The nanobody covered a patch of strands and adjoining loops on a DUF2218 domain-containing protein from Xanthobacteraceae, where exposed hydrophobic side chains lay among polar ones. All structures and binding effects described here were model predictions, and experiments might tell a different story.

Target sequence: MLQARAVFPTSSGSRYLQQLCKHWSHKFTVEFTPETGRIALGNDRVCRLEATPEHLVMVAEAPDAEALEHLEGVIVRHVQRFAFRENLDAVSWSAPQRN

Starting nanobody: QVQLQESGGGLVQAGGSLRLSCAGSGRTSDLLAMAWFRQAPGKEREFVSSIALSGGSTVYRDSVKGRFTIARDNAANAVYLQMNSLKPEDTAVYYCAAADRYKLYPYWGQGTQVTVSS

Computed backbone of the complex, before any changes:
Amino acid sequence: MLQARAVFPTSSGSRYLQQLCKHWSHKFTVEFTPETGRIALGNDRVCRLEATPEHLVMVAEAPDAEALEHLEGVIVRHVQRFAFRENLDAVSWSAPQRN
Amino acid sequence: QVQLQESGGGLVQAGGSLRLSCAGSGRTSDLLAMAWFRQAPGKEREFVSSIALSGGSTVYRDSVKGRFTIARDNAANAVYLQMNSLKPEDTAVYYCAAADRYKLYPYWGQGTQVTVSS
């Protein structure tokens, strides 16, 4: 399993977390609070979210580097829909790391 | 494995300005964000501002919005905090912190004192 992490400074992290988790709960297994979220997208792909008053932390987990990179893109594109007043396009993900 | 060093603190009259700088050394290529926190005596440390090191997204504590600006230094290995319209309640030790791929803020500087007199 590979993991990558991104840190996005924002005062709206909890709102984006909850919006994404509610949106994806129609398709996937999702558990969340205003501060933490876990979305199981199948095929060993997982999105984890952590919100503080000052940041949204996004974590992608996937079985290989190609799946991981694809999942990173999916997460950013979907969060960007809710964060339409902010620019997530330049969010940088850490290099892949084995769990 | 990252060392952070703040500079630019000092004594200033209310209404004045200061520019704090934070220089990183060591394995800085793994950093994802940098931030400023502050702590006044007897109080809990509080967030001031942060910036993503890729793309430059920023966030500010409400009480400093419009007065403080966080930005990356043109040298690319540092961030600064431009503090304008300073108030006595901004008096604190200011700390630089950095996020990496494992933790939000595992690295901290030693702090620099900012004192705003009325």
């Amino acid at each position: 399993m590979l993991q990558a992490r991104a840190v996005f400074p924002t005062s709206s992290g909890s709102r984006y977390l909850q919006q994404l988790c509610k949106h994806w709960s129609h398709k996937f297994t999702v558990e969340f609070t205003p501060e933490t979220g876990r979305i199981a997208l199948g095929n060993d792909r997982v999105c984890r979210l952590e919100a503080t008053p000052e940041h949204l932390v996004m974590v992608a987990e996937a079985p290989d580097a190609e799946a991981l990179e694809h999942l990173e893109g999916v997460i950013v594109r979907h969060v960007q829909r809710f964060a339409f007043r902010e620019n997530l396009d330049a969010v940088s993900w850490s290099a892949p790391q084995r769990n | 494995q990252v060392q952070l060093q703040e500079s630019g603190g000092g004594l200033v009259q209310a209404g004045g300005s200061l520019r704090l700088s934070c220089a990183g050394s060591g394995r800085t290529s793994d950093l994802l964000a940098m931030a400023w926190f502050r702590q006044a005596p007897g109080k809990e440390r509080e967030f001031v501002s942060s910036i993503a090191l890729s793309g430059g997204s920023t966030v500010y504590r409400d009480s400093v919005k419009g007065r403080f600006t966080i930005a990356r230094d043109n040298a690319a290995n540092a961030v600064y905090l431009q503090m304008n319209s300073l108030k006595p309640e901004d008096t604190a030790v200011y700390y630089c912190a950095a996020a990496d791929r494992y933790k939000l803020y595992p690295y901290w500087g030693q702090g620099t004192q900012v004192t705003v007199s009325s």

The target's strands presented Arg5, Val7, Phe8, Pro9 and His55, and its loops added Thr10, Ser11, Glu54, Ala90, Ser92, Ser94 and Gln97. The binder met them with all three CDRs and framework Phe47. Numbering runs sequentially along each chain, without an antibody scheme. Every edit was made in the binder, and each mutant was compared with the current lead, initially the starting design.

The first mutant combined p.Asp100Trp and p.Arg101Thr in CDR3, and the predicted effect was strongly negative. Binder Asp100 had only grazed target Arg5, while Arg101 had rested against target Ser94. The mutant could not be placed reliably on the target. Added bulk, lost charges or the shorter reach of threonine could each have contributed.

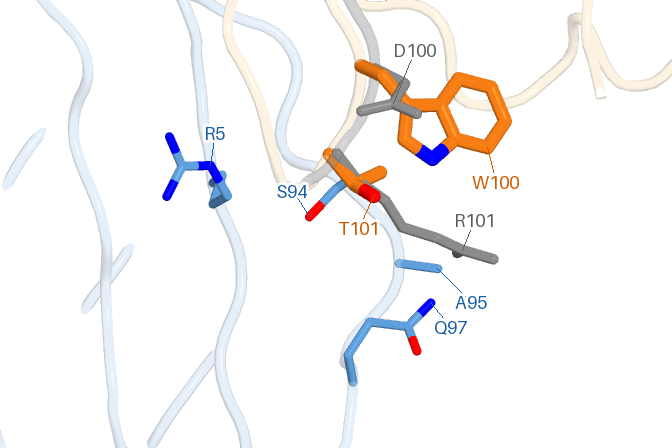
Edits p.Asp100Trp and p.Arg101Thr near target Arg5, Ser94 and Gln97, with old side chains gray, new ones orange and target residues blue. Here and below, any dashes link polar atoms that lie close in one sampled model; the text follows the consensus of the predictions, so the two can differ.

Also in CDR3, p.Leu104Gly was computed to be highly unfavorable. The leucine had packed against target Val7 and His55, and without it no convincing binding mode emerged. Glycine probably left that hydrophobic surface uncovered and made the loop more flexible.

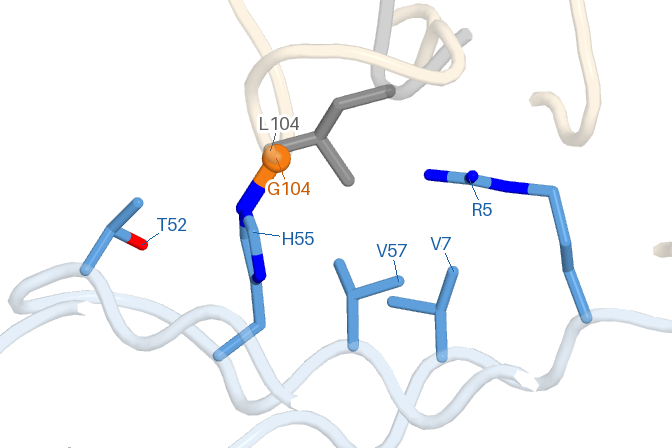
Edit p.Leu104Gly with target Val7, Thr52, His55 and Val57.

Pairing p.Arg101Gly with p.Leu104Val had a large negative predicted effect. The edits shortened the side chains that had met target Ser94 and the Val7–His55 surface, respectively, and the resulting pose was uncertain. Valine remained hydrophobic but may have lacked leucine's reach, although its effect could not be separated from that of the glycine.

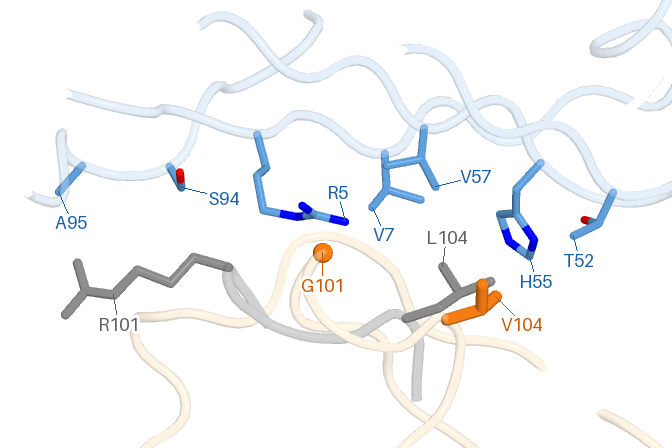
Edits p.Arg101Gly and p.Leu104Val with target Val7, His55 and Ser94.

In CDR2, p.Ser57Ala was computed to be favorable, and this mutant became the current lead. Alanine packed against target Phe8 as serine had, and binder Ala33 in CDR1 gained a contact with target Val7. The serine had made no hydrogen bond to the target, so dropping its hydroxyl plausibly suited the nonpolar contact and let the binder settle closer.

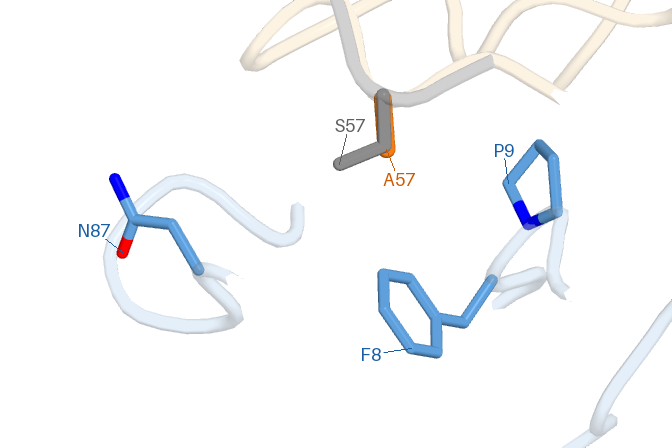
Edit p.Ser57Ala beside target Phe8 and Pro9.

The predicted effect of p.Tyr105Ser in CDR3 was strongly negative. The tyrosine had both packed against target His55 and hydrogen-bonded to it, whereas the serine mutant had no dependable pose. Serine kept a hydroxyl, but presumably could neither hold it far enough out nor replace the ring's packing surface.

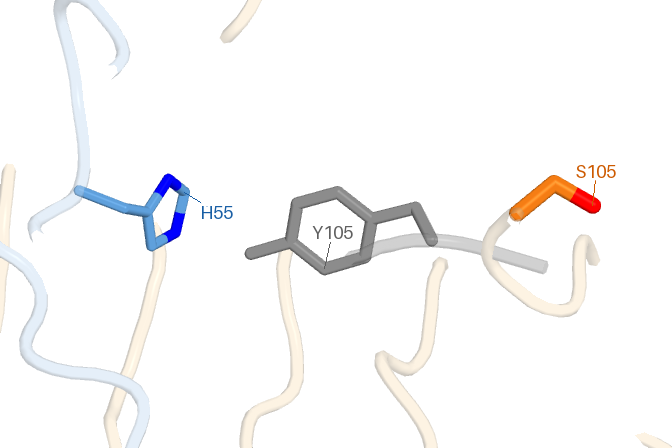
Edit p.Tyr105Ser near target His55, with the mutant laid onto the earlier design's pose.

Back in CDR2, p.Ser54Ile was computed to be very unfavorable. The serine had hydrogen-bonded to the backbone of target Ala90 and lain against target Ser92. With isoleucine, the model found no arrangement it could trust. A branched hydrocarbon was probably a poor match for this polar loop, adding bulk while removing a hydrogen-bonding group.

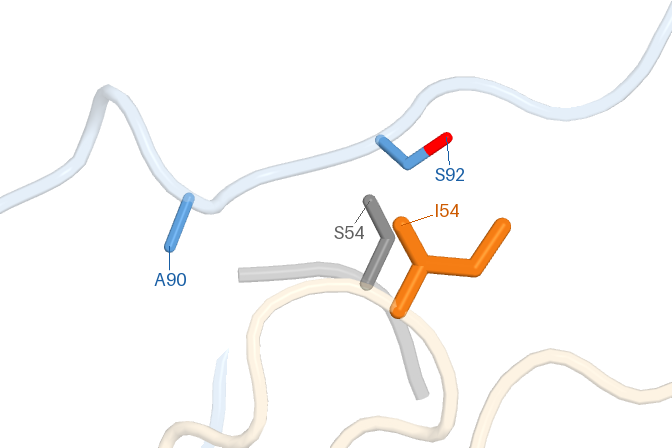
Edit p.Ser54Ile with target Ala90 and Ser92.

Together, p.Ala52Val and p.Arg101Glu had a strongly negative predicted effect. In the current lead, binder Ala52 sat against target Pro9, and Arg101 now hydrogen-bonded to target Gln97. The mutant's placement was unresolved. Valine may have crowded the proline, or the charge reversal may have disturbed CDR3, and this pair could not distinguish the two.

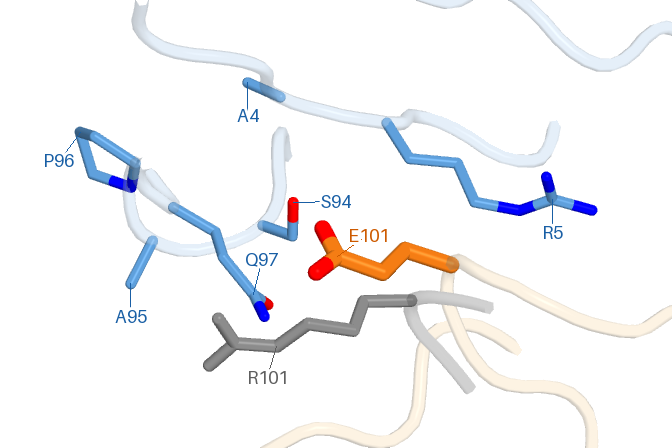
Edit p.Arg101Glu near target Arg5, Ser94 and Gln97, with the mutant laid onto the earlier design's pose.

The combination of p.Ser50Ala and p.Arg101Glu was computed to be favorable, and both edits entered the current lead alongside Ala57. In CDR2, Ala50 kept the serine's packing against target Pro9 but gave up its hydrogen bond to target His55. Glu101 packed against target Gln97 where arginine had formed a hydrogen bond. The prediction thus improved despite lost polar contacts, though this comparison alone could not credit either edit.

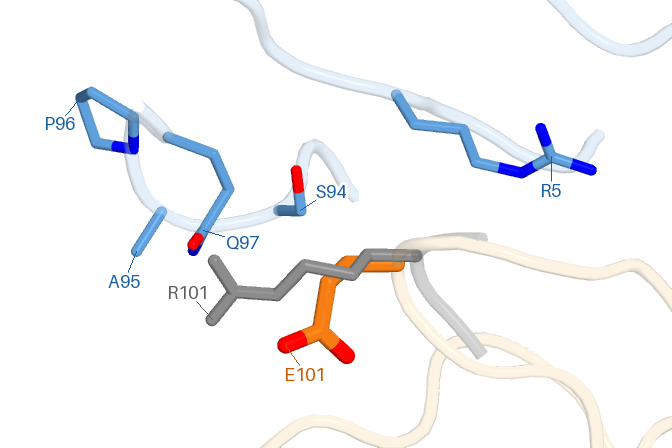
Edit p.Arg101Glu with target Arg5, Ser94 and Gln97.

The reversion p.Ala50Ser, with Glu101 retained, had a large negative predicted effect. Serine regained the hydrogen bond to target His55 but lost the packing against target Pro9. This isolated the value of Ala50, at least alongside Glu101: a small nonpolar group against the proline apparently mattered more than that bond. It also meant that Val52 could not be assumed to explain the earlier double mutant, which had likewise carried Ser50 with Glu101.

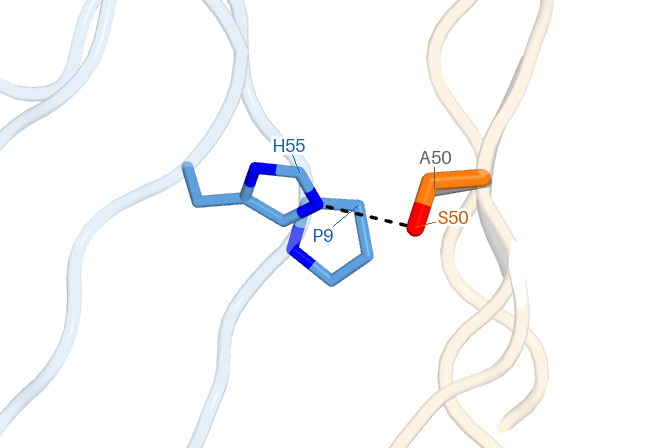
Edit p.Ala50Ser with target Pro9 and His55.

In CDR1, p.Leu32Phe was computed to be highly unfavorable. The leucine had nestled against target Arg5, Val7 and Ser94, but the phenylalanine mutant could not be docked with any certainty. Since both residues are hydrophobic, shape was the likelier problem, with a rigid ring perhaps too broad for the space.

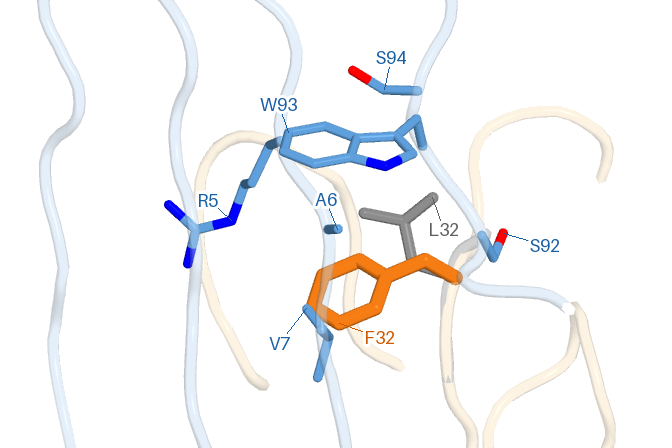
Edit p.Leu32Phe near target Arg5, Val7 and Ser94, with the mutant laid onto the earlier design's pose.

For p.Asp100Tyr, the predicted effect was strongly negative, and no reliable complex was obtained. The aspartate's marginal contact with target Arg5 did little to explain so large a change. It may have supported the shape of CDR3 or offered a useful charge near the arginine. Either would also fit the earlier mutant containing Trp100.

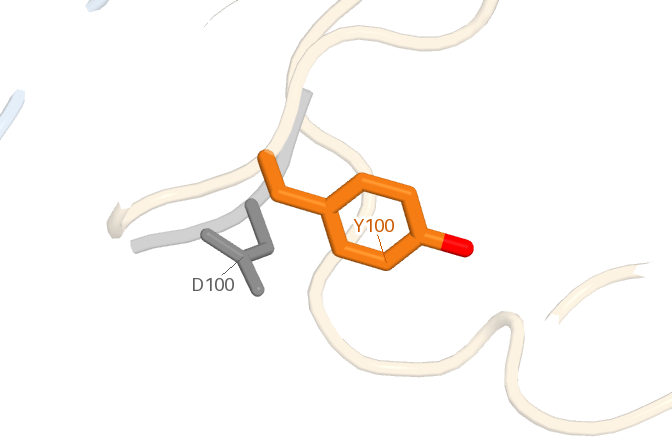
Edit p.Asp100Tyr, with no target residue close enough to be drawn.

Nearby, p.Lys103Gln was computed to be unfavorable. Lysine and glutamine both merely brushed target Arg5, so the contacts did not account for the decline. Removing a positive charge near an arginine might have seemed helpful, but the lysine may have had a role within the binder itself.

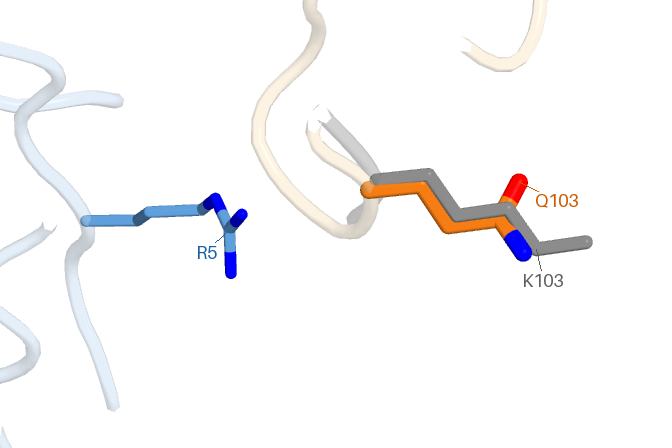
Edit p.Lys103Gln beside target Arg5.

The CDR2 pair p.Ala52Gln and p.Thr58Ser had a strongly negative predicted effect. Binder Ala52 had packed against target Pro9, while Thr58 had scarcely reached it, and the mutant lacked a credible pose. A long polar side chain in alanine's place was the more obvious suspect, but neither edit was tested alone.

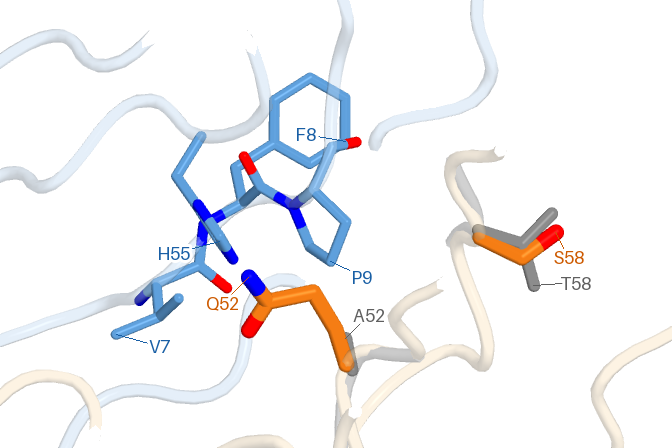
Edits p.Ala52Gln and p.Thr58Ser near target Val7, Pro9 and His55, with the mutant laid onto the earlier design's pose.

With p.Leu104Lys, the change was computed to be very unfavorable. Leucine's packing against target Val7 and His55 gave way to an undetermined binding mode. Lysine had ample length, but would have brought a charge onto a largely nonpolar patch. Taken with the glycine and valine mutants, this suggested that the position needed both hydrophobicity and sufficient size.

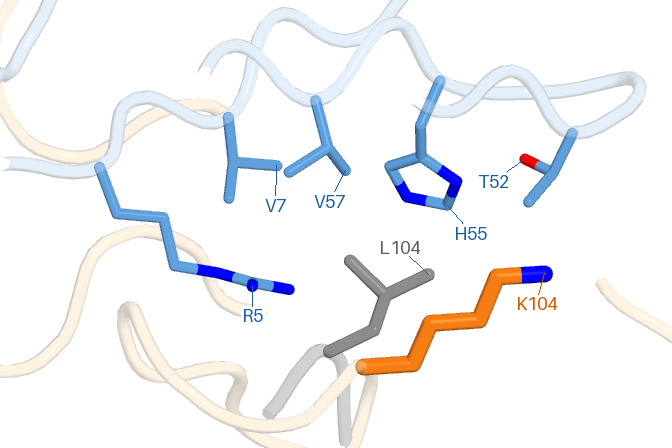
Edit p.Leu104Lys near target Val7, His55 and Val57, with the mutant laid onto the earlier design's pose.

The predicted effect of p.Ala50Ile was negative. Isoleucine still packed against target Pro9, but the interface shifted around it. Binder Ala57 gained a contact with target Pro9, and Glu101 gained a backbone hydrogen bond to target Arg5. Meanwhile, binder Val59 lost its contact with target Ser11, and Tyr105 lost its packing against target His55. The larger side chain seemed to displace the binder at a net cost, suggesting that position 50 needed to be small as well as nonpolar.

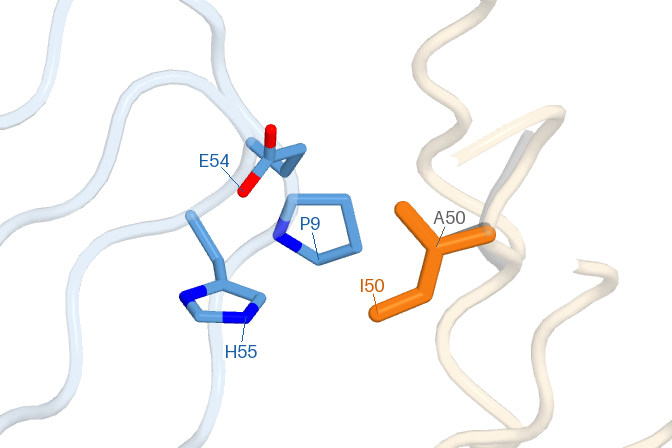
Edit p.Ala50Ile with target Pro9, Glu54 and His55.

In CDR3, p.Glu101Gln was computed to be favorable and was carried into the current lead. Glutamine packed against target Gln97 just as glutamate had, so no new contact explained the gain. A neutral amide of similar size may simply have been easier to shield from water at the interface than a carboxylate.

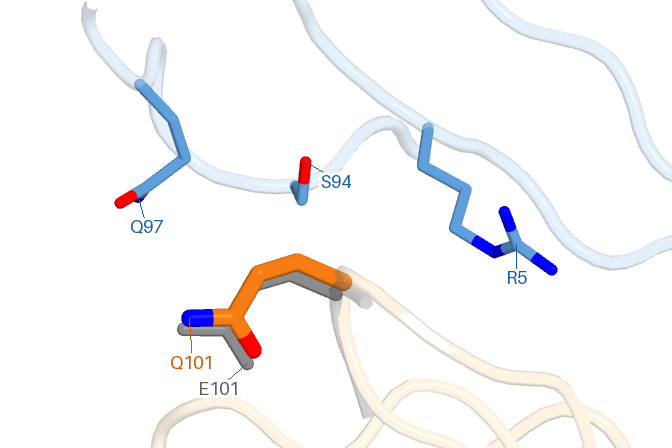
Edit p.Glu101Gln with target Arg5, Ser94 and Gln97.

The predicted effect of p.Thr58Val was essentially neutral, and the current lead kept its threonine. Both side chains made only glancing contact with target Pro9. Their similar shapes, and the position's peripheral role, probably explained why exchanging a hydroxyl for a methyl mattered so little.

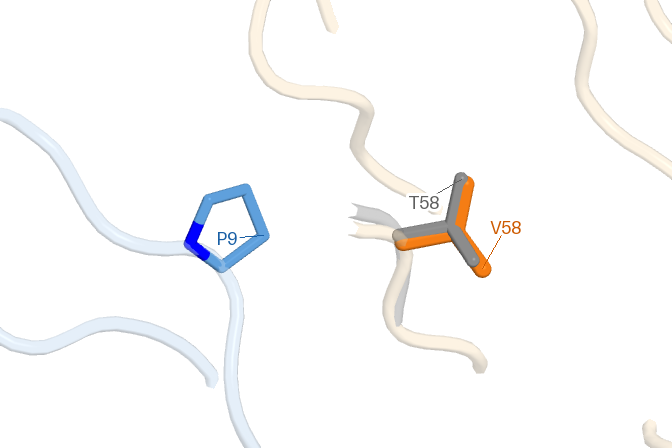
Edit p.Thr58Val beside target Pro9.

The best design overall carried p.Ser50Ala, p.Ser57Ala and p.Arg101Gln. Its predicted binding was far more favorable than that of the starting nanobody, and its interface was modelled with confidence.

Final nanobody: QVQLQESGGGLVQAGGSLRLSCAGSGRTSDLLAMAWFRQAPGKEREFVSAIALSGGATVYRDSVKGRFTIARDNAANAVYLQMNSLKPEDTAVYYCAAADQYKLYPYWGQGTQVTVSS

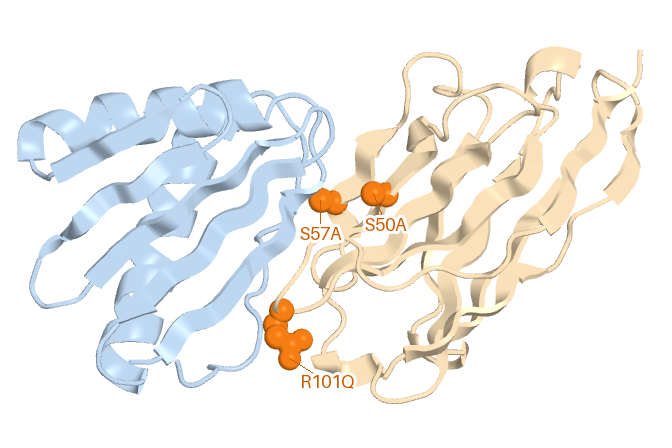
The whole final complex, with the target pale blue, the binder pale orange and side chains that differ from the start shown as orange spheres.

The predictions favored a close, nonpolar fit over the target's Val7–Phe8–Pro9 strand. Binder Leu32, Ala33 and Leu104 covered target Val7, Ala57 met target Phe8, and Ala50 and Ala52 lay against target Pro9. Alanine was preferred to serine at binder positions 50 and 57, and leucine to every alternative tried at 32 and 104. Binder Val59, spanning target Pro9 to Ser11 and Glu54, and Phe47, against target Glu54, completed this surface but were never varied.

Around that core, the predictions favored well-placed polar groups. Binder Tyr105 offered target His55 both a ring and a hydrogen bond, and the small Ser54 hydrogen-bonded to target Ser92 in the final model. Neutral Gln101 rested against target Gln97, while the unvaried Tyr102 hydrogen-bonded to that glutamine and, through a backbone interaction, to target Arg5. Binder Asp100 and Lys103 were best retained despite their sparse contacts, whereas position 58 tolerated valine.

The changes to avoid, according to these predictions, were extra bulk at binder positions 32, 50 and 54, aromatics at 100, truncation at 104 or 105, and a charge at 104. Larger residues at 52 were also suspect, though they were tested only alongside other edits.